Changing a nanobody against a DUF7241 domain-containing protein

The target is a DUF7241 domain-containing protein, possibly a single domain of it: MSDADTARRNGWTVGTRLASDEGRGETIIEITAIGEEHVLAKTISHAGRPAPYGESLWTFVCRDWREVPR

The starting nanobody, numbered sequentially along its chain: QVQLVESGGGSVQAGGSLRLSCAASGTTSSIRALGWFRQAPGKEREGVAALIISFGRTYYADSVKGRFTVSLDNAKNTVYLQMNSLKPEDTALYYCAARTRKYSSNIGPEGFDYWGQGTQVTVSA

Predicted starting complex, target first:
Amino acid sequence: MSDADTARRNGWTVGTRLASDEGRGETIIEITAIGEEHVLAKTISHAGRPAPYGESLWTFVCRDWREVPR
Amino acid sequence: QVQLVESGGGSVQAGGSLRLSCAASGTTSSIRALGWFRQAPGKEREGVAALIISFGRTYYADSVKGRFTVSLDNAKNTVYLQMNSLKPEDTALYYCAARTRKYSSNIGPEGFDYWGQGTQVTVSA
């Protein structure tokens, strides 16, 4: 099951914000594209601080991600 | 500390094959993911293939899926990229990258903290 399939199963779309604790505090990302197999996202914040990272590929296999409000 | 050295690049005609190698040394037991990236002149660096070691999960760019295979030889601490059915569009400087951070889901360039110097692949029509 691809990362894009995971997003579709959860009802996540472009603009959805997701959160998970990646070991140094909470990371929040925003989905920017959903392809056939892949998901692109940009980082919104890390450990409560704005993160200026641009769009990149993300995987959901390593942890549970939950939808959060904007 | 991790050091990465790529080899196996070169020139080949379209339709040919190459096998890239990336030898890892240093604290290699700390490596959690390995990736191959490439950069052609005038383009941004893009992900080609990745392997998340602890989950045994592989990723491929759509443009190389079915043609390229990433694999790992744990005994030699060496990751390979087998490149088949090469096209002129595959011409680029190919980089090996490693991630030592345990908890990162970013599999773009920002998710990798160690990089090799690159090996050139040139595919002529």

Every structure and outcome here comes from a computer model, and none is confirmed by experiment.

1. The binder's G108, in CDR3, only grazes target S56 and L57. What happens when G108V gives it a side chain? Prediction: Computed binding drops sharply, and the model cannot place the mutant with confidence. A branched side chain may crowd the target, or the loop may need a backbone shape that glycine adopts more easily.

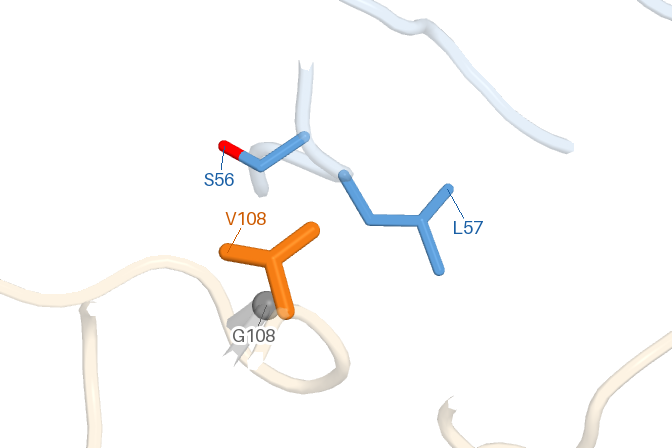
G108V is overlaid on the earlier pose near target S56 and L57, with the old side chain gray, the new one orange and target residues blue. Each close-up shows one of several predicted models, with close polar atoms joined by dashes; some don't hold up in repeat predictions, and the text doesn't count them.

2. In the binder's CDR2, R57 forms a salt bridge with target D3 and a hydrogen bond to the backbone of target M1. Binder Y59 hydrogen-bonds to and rests against target D3 and T59, while binder E110, in CDR3, leans on target Y53. How does R57T+Y59R+E110K fare? Prediction: It is far inferior by the score, with no reliable pose. Losing the salt bridge or the tyrosine could be costly, as could reversing the charge at 110, but the three effects cannot be separated.

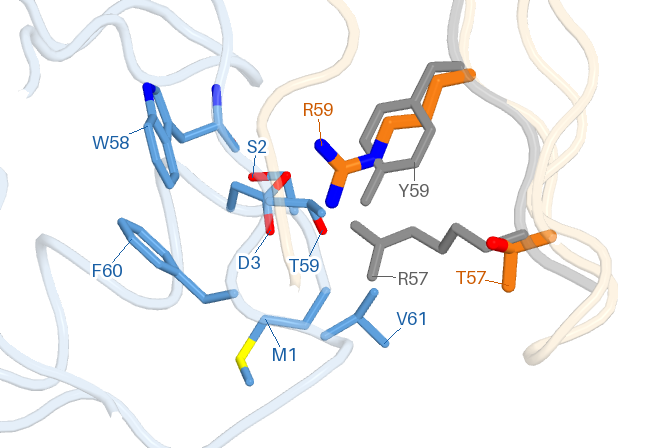
R57T and Y59R are overlaid on the earlier pose near target M1, D3, T59 and V61.

3. The binder's N106, in CDR3, hydrogen-bonds to target S56 and lies against target W58. What does N106E do? Prediction: The calculation strongly disfavors it and settles on no clear binding arrangement. Glutamate is longer, charged and unable to donate a hydrogen bond, so it probably fits poorly where a small neutral amide sits.

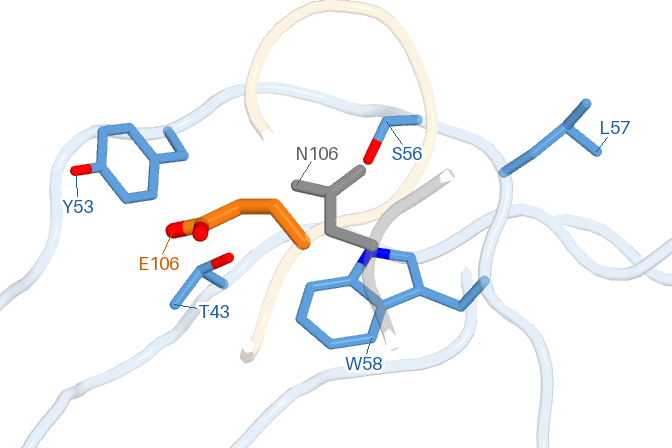
N106E is overlaid on the earlier pose near target Y53, S56, L57 and W58.

4. The binder's F55, in CDR2, covers target V61 and C62, while binder R57 pairs with target D3 and binder E110 touches target Y53. What follows from F55Y+R57D+E110D? Prediction: The mutant is much less likely to bind, by the model, and its placement is uncertain. Aspartate at 57 would face the like charge of target D3, a plausible cause, although no change is tested alone here.

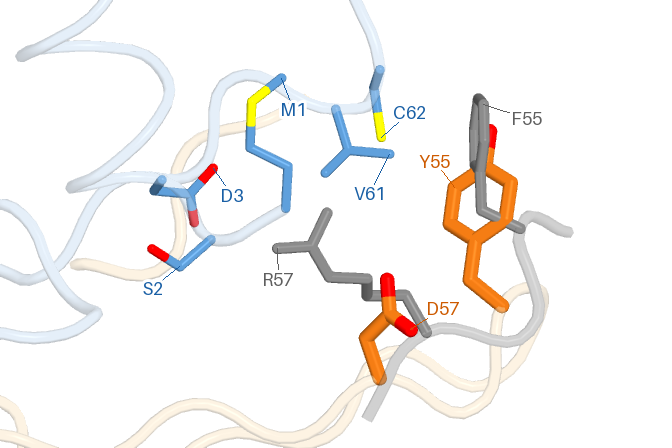
R57D and F55Y are shown with target M1, D3, V61 and C62.

5. The ring of binder F55 rests on target V61 and C62. How does F55D compare with the running best? Prediction: It is predicted to weaken binding greatly, leaving no dependable pose. These target side chains are largely nonpolar, and a small carboxylate would likely cover them poorly while paying a price for shedding water.

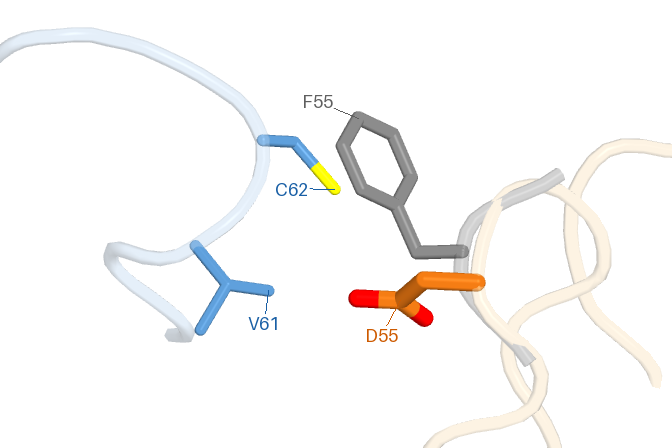
F55D is shown with target V61 and C62.

6. The binder's I107, in CDR3, makes a backbone-to-backbone hydrogen bond with target L57 and nestles against target L57 and W58. What does trimming one carbon with I107V do? Prediction: The mutant is superior by the score and becomes the running best. Valine keeps those contacts and also touches target T59. It is still branched and nonpolar, and its smaller size may let the loop sit more snugly.

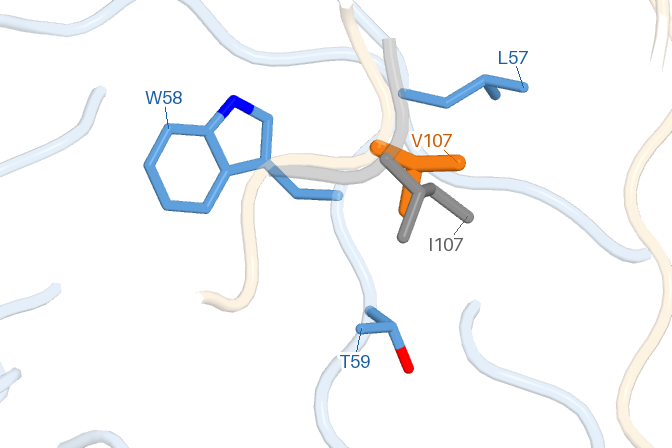
I107V is shown with target L57, W58 and T59.

7. In the running best, binder Y59 hydrogen-bonds to target D3 and T59 and contacts target D3, H38 and L57. What is the effect of Y59G? Prediction: Computed binding falls steeply, and no convincing complex emerges. Glycine offers neither a ring for packing nor a hydroxyl for hydrogen bonds, which likely explains the loss.

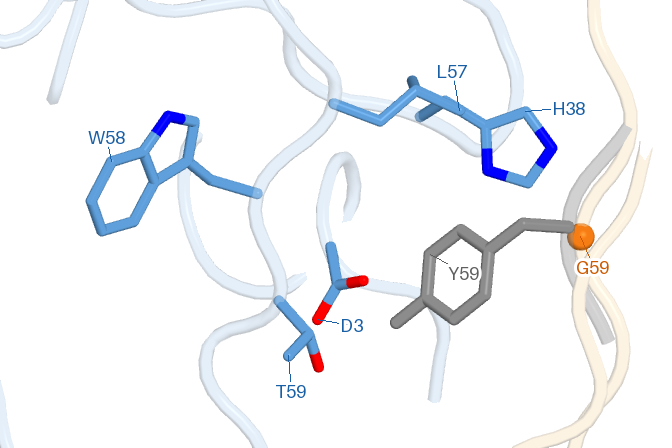
Y59G is overlaid on the earlier pose near target D3, H38, L57 and T59.

8. Binder G108 still just brushes target S56 and L57. How does the loop respond to G108P? Prediction: The calculation heavily disfavors the mutant and cannot position it reliably. Proline adds bulk and restricts the backbone, and either could disturb the neighboring binder V107, which bonds to the target through its main chain.

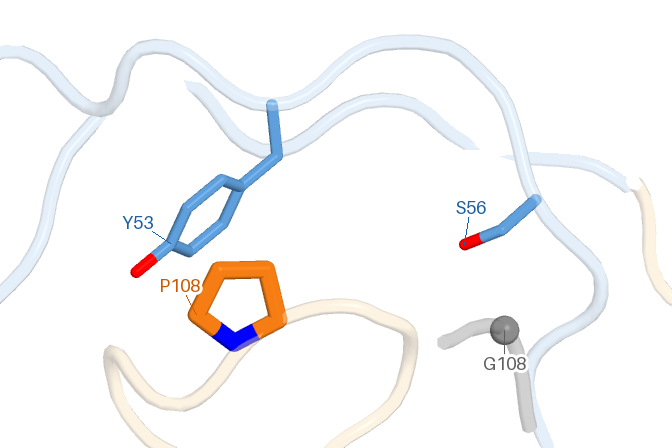
G108P is overlaid on the earlier pose near target Y53 and S56.

9. What if G108Y puts an aromatic ring at that same lightly touching position, beside target S56 and L57? Prediction: This mutant is far inferior by the score, again without a trustworthy pose. Valine, proline and tyrosine differ widely yet share an outcome, suggesting that the position needs glycine's small size or backbone freedom.

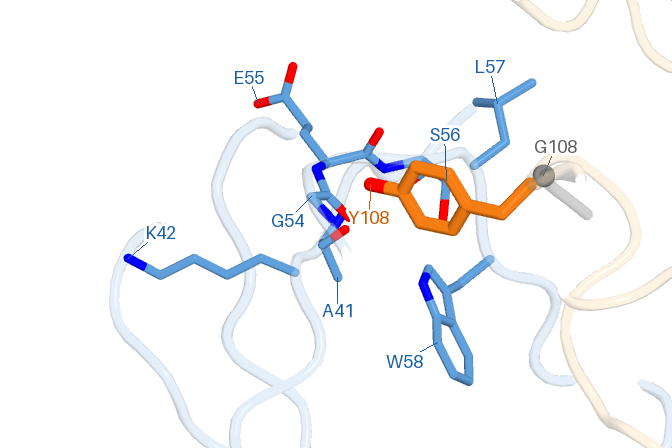
G108Y is overlaid on the earlier pose near target A41, K42, S56, L57 and W58.

10. The binder's R101, in CDR3, has no lasting contact with the target. What comes of R101N? Prediction: It is predicted to strengthen binding greatly, and the mutant becomes the running best. N101 has no lasting contact either, though binder Y103 now rests on target C62. The contacts do not explain so large a gain. Removing a positive charge near target R24 is one possibility.

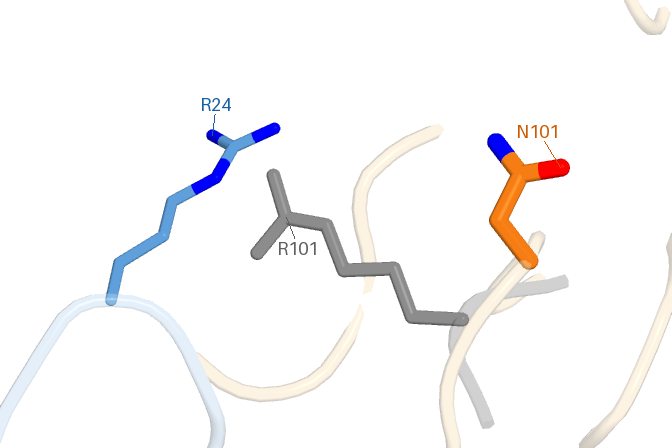
R101N is shown with target R24.

11. Binder Y103, in CDR3, lies against target C62, and its backbone hydrogen-bonds to target R63. How does Y103R fare? Prediction: Computed binding goes down by a wide margin. The arginine keeps the backbone bond, adds a hydrogen bond to the backbone of target D21 and touches target E22, G23 and R63. However, it also brings its positive charge close to target R63. That repulsion and the missing ring may outweigh the added contacts.

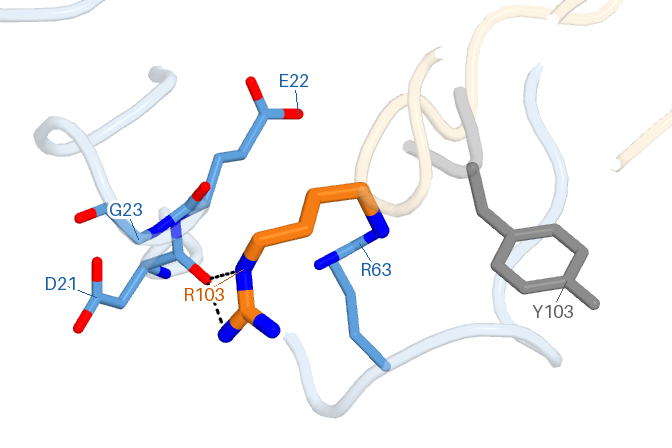
Y103R is shown with target D21, E22, G23 and R63, with the old binder overlaid on the new pose.

12. Binder F55 covers target V61 and C62. In CDR3, binder R99 has no persistent target contact, and binder S104 only skims target E22, T59 and C62. What does F55Y+R99G+S104Q do? Prediction: The calculation favors it, and all three changes join the running best. Each position keeps much the same relation to the target, but the neighbors shift. Binder T100 gains a hydrogen bond to target R24, and binder N101 settles against target E22 and R24. Binder Y103 gives up its C62 contact and its backbone bond to R63. A repositioned CDR3 may account for the gain, though no single change can be credited.

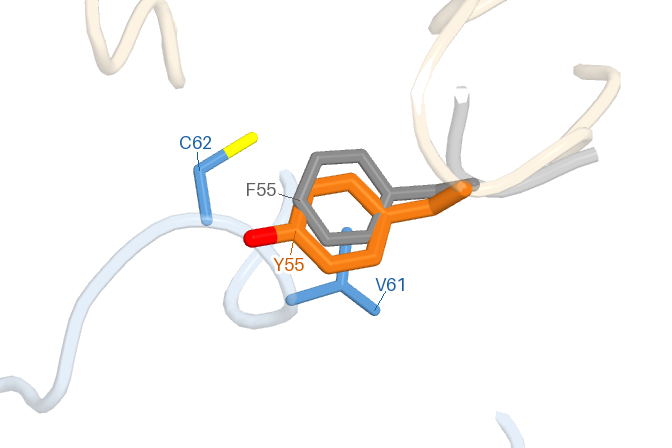
F55Y is shown with target V61 and C62.

13. Binder Y103 now shares a backbone-to-backbone hydrogen bond with target E22 and presses against target E22 and R63. What happens with Y103Q? Prediction: The mutant is much less likely to bind, by the model. Glutamine makes no stable target contact. Binder T100 and N101 lose touch with target R24, and binder S105 stops packing against target E22, although binder Y55 gains a hydrogen bond to the backbone of target V61. The ring appears to steady the surrounding loop.

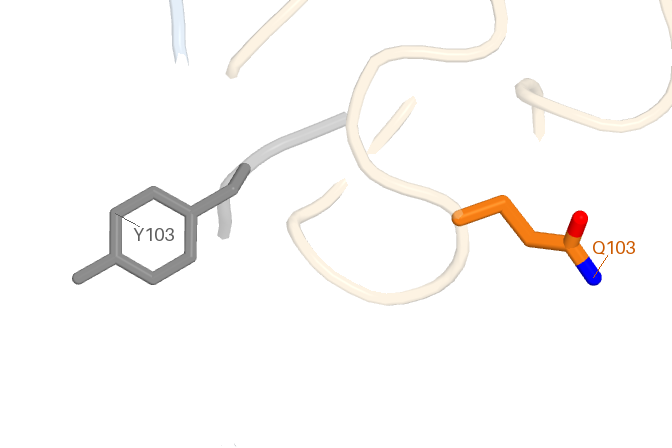
Y103Q is shown with the old binder overlaid on the new pose and no target residue close enough to draw.

14. Binder N106 hydrogen-bonds to target S56, lies on target W58 and now also bonds to target E22 through its own backbone. What is the effect of N106W? Prediction: It is far inferior by the score, and the model finds no secure placement. Tryptophan, like glutamate, is larger than asparagine and lacks its amide, so this spot seems to call for a compact polar side chain.

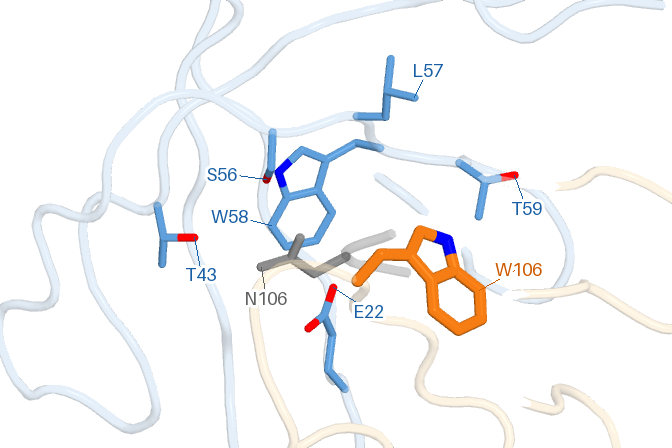
N106W is shown with target E22, S56, L57 and W58.

15. Binder Y103 sits against target E22 and R63. How does Y103S, which keeps a hydroxyl on a much shorter side chain, compare? Prediction: Computed binding declines steeply. Serine touches and hydrogen-bonds to target R63, but the backbone bond to E22 disappears. Also lost are the binder's I52 contact with target T59, its T100 bond to target R24 and its N101 packing against target E22. Three polar replacements fare badly here, which suggests that the broad ring matters.

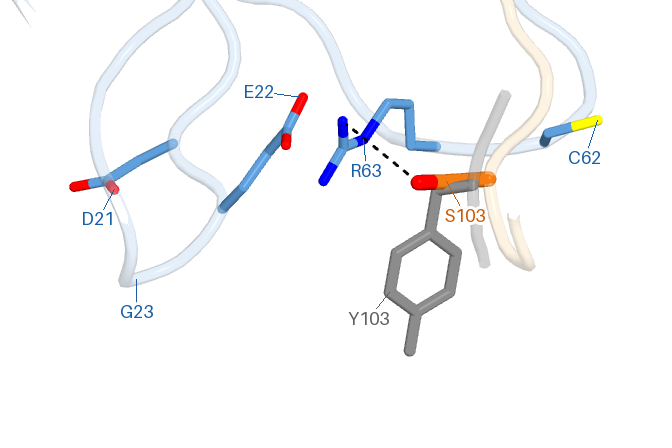
Y103S is shown with target E22, G23, C62 and R63.

16. Binder Y59 hydrogen-bonds to target D3 and T59 and rests on the latter. What does Y59L do? Prediction: The calculation strongly disfavors it. Leucine merely brushes target D3 and H38, and binder T100 and N101 lose contacts around target E22 and R24. Together with Y59G, this suggests that the site needs tyrosine's reach and hydroxyl, beyond nonpolar bulk alone.

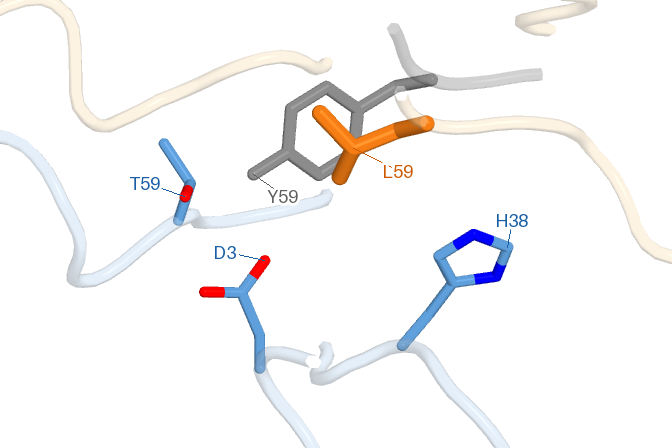
Y59L is shown with target D3, H38 and T59.

17. Binder N101 now hydrogen-bonds to the backbone of target E22 and lies against target E22 and R24. What follows from N101S? Prediction: It is predicted to weaken binding considerably. Serine keeps no regular target contact. Binder S105 gains a hydrogen bond to target E22, but the binder loses its T100 bond to target R24, its Y103 backbone bond to target E22 and its I52 contact with target T59. Serine may be too short, whereas the original arginine may be too long or unsuitably charged.

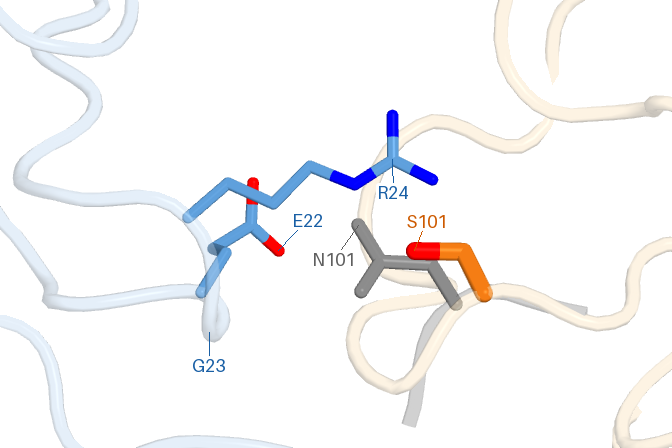
N101S is shown with target E22, G23 and R24.

18. Binder Q104 lightly touches target E22, T59 and C62. Binder V107 bonds to the backbone of target L57 and sits against target L57, W58 and T59, and binder E110 leans on target Y53. How does Q104F+V107I+E110S fare? Prediction: The mutant is far less likely to bind, by the model, and has no well-defined pose. It undoes the favored I107V, but a bulky ring at 104 or the shorter side chain at 110 could also be responsible.

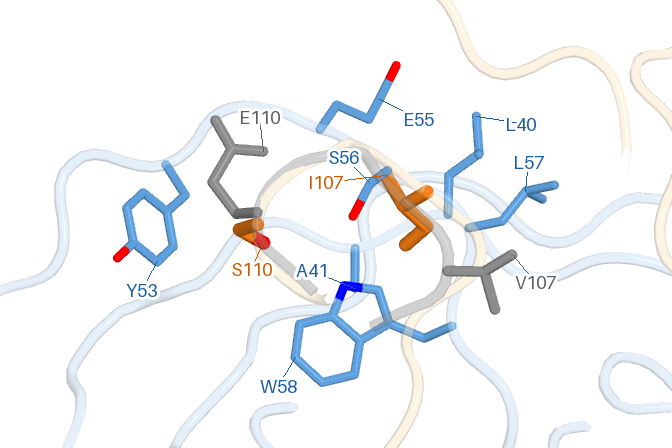
V107I and E110S are overlaid on the earlier pose near target Y53, S56, L57 and W58.

The best design overall is mutant 12, which carries F55Y+R99G+R101N+S104Q+I107V. It is far superior to the start by the score, and its interface is modelled with confidence.

Its sequence is: QVQLVESGGGSVQAGGSLRLSCAASGTTSSIRALGWFRQAPGKEREGVAALIISYGRTYYADSVKGRFTVSLDNAKNTVYLQMNSLKPEDTALYYCAAGTNKYQSNVGPEGFDYWGQGTQVTVSA

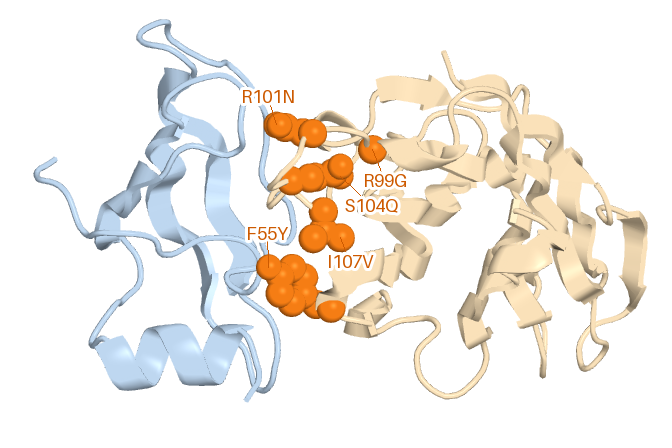
The whole final complex shows the target in pale blue, the binder in pale orange and the side chains that differ from the start as orange spheres.

The predictions favor a CDR3 that runs closely along target S56 to T59. Binder S105 and V107 make backbone hydrogen bonds with target T59 and L57, and both pack against target W58. This stretch of the binder does best with compact residues: asparagine at 106, valine rather than isoleucine at 107, and glycine at 108.

Around target E22, R24 and R63, the model favors a neutral amide at binder 101 and tyrosine at binder 103. Binder T100 adds a hydrogen bond to target R24, and binder D113 adds a salt bridge to it.

In CDR2, the predictions favor an aromatic ring at binder 55 over target V61 and C62, and tyrosine at binder 59 to hydrogen-bond with target D3 and T59. The design also keeps salt bridges from binder R57 to target D3 and from binder K65 to target E37, plus the contact of binder E110 with target Y53, though none of these binder positions is tested alone.

The calculations argue against negative charge at binder 55 or 106, arginine at 101 or 103, serine at 101, a bulky residue at 106, losing the tyrosine at 59 or 103, and replacing the glycine at 108.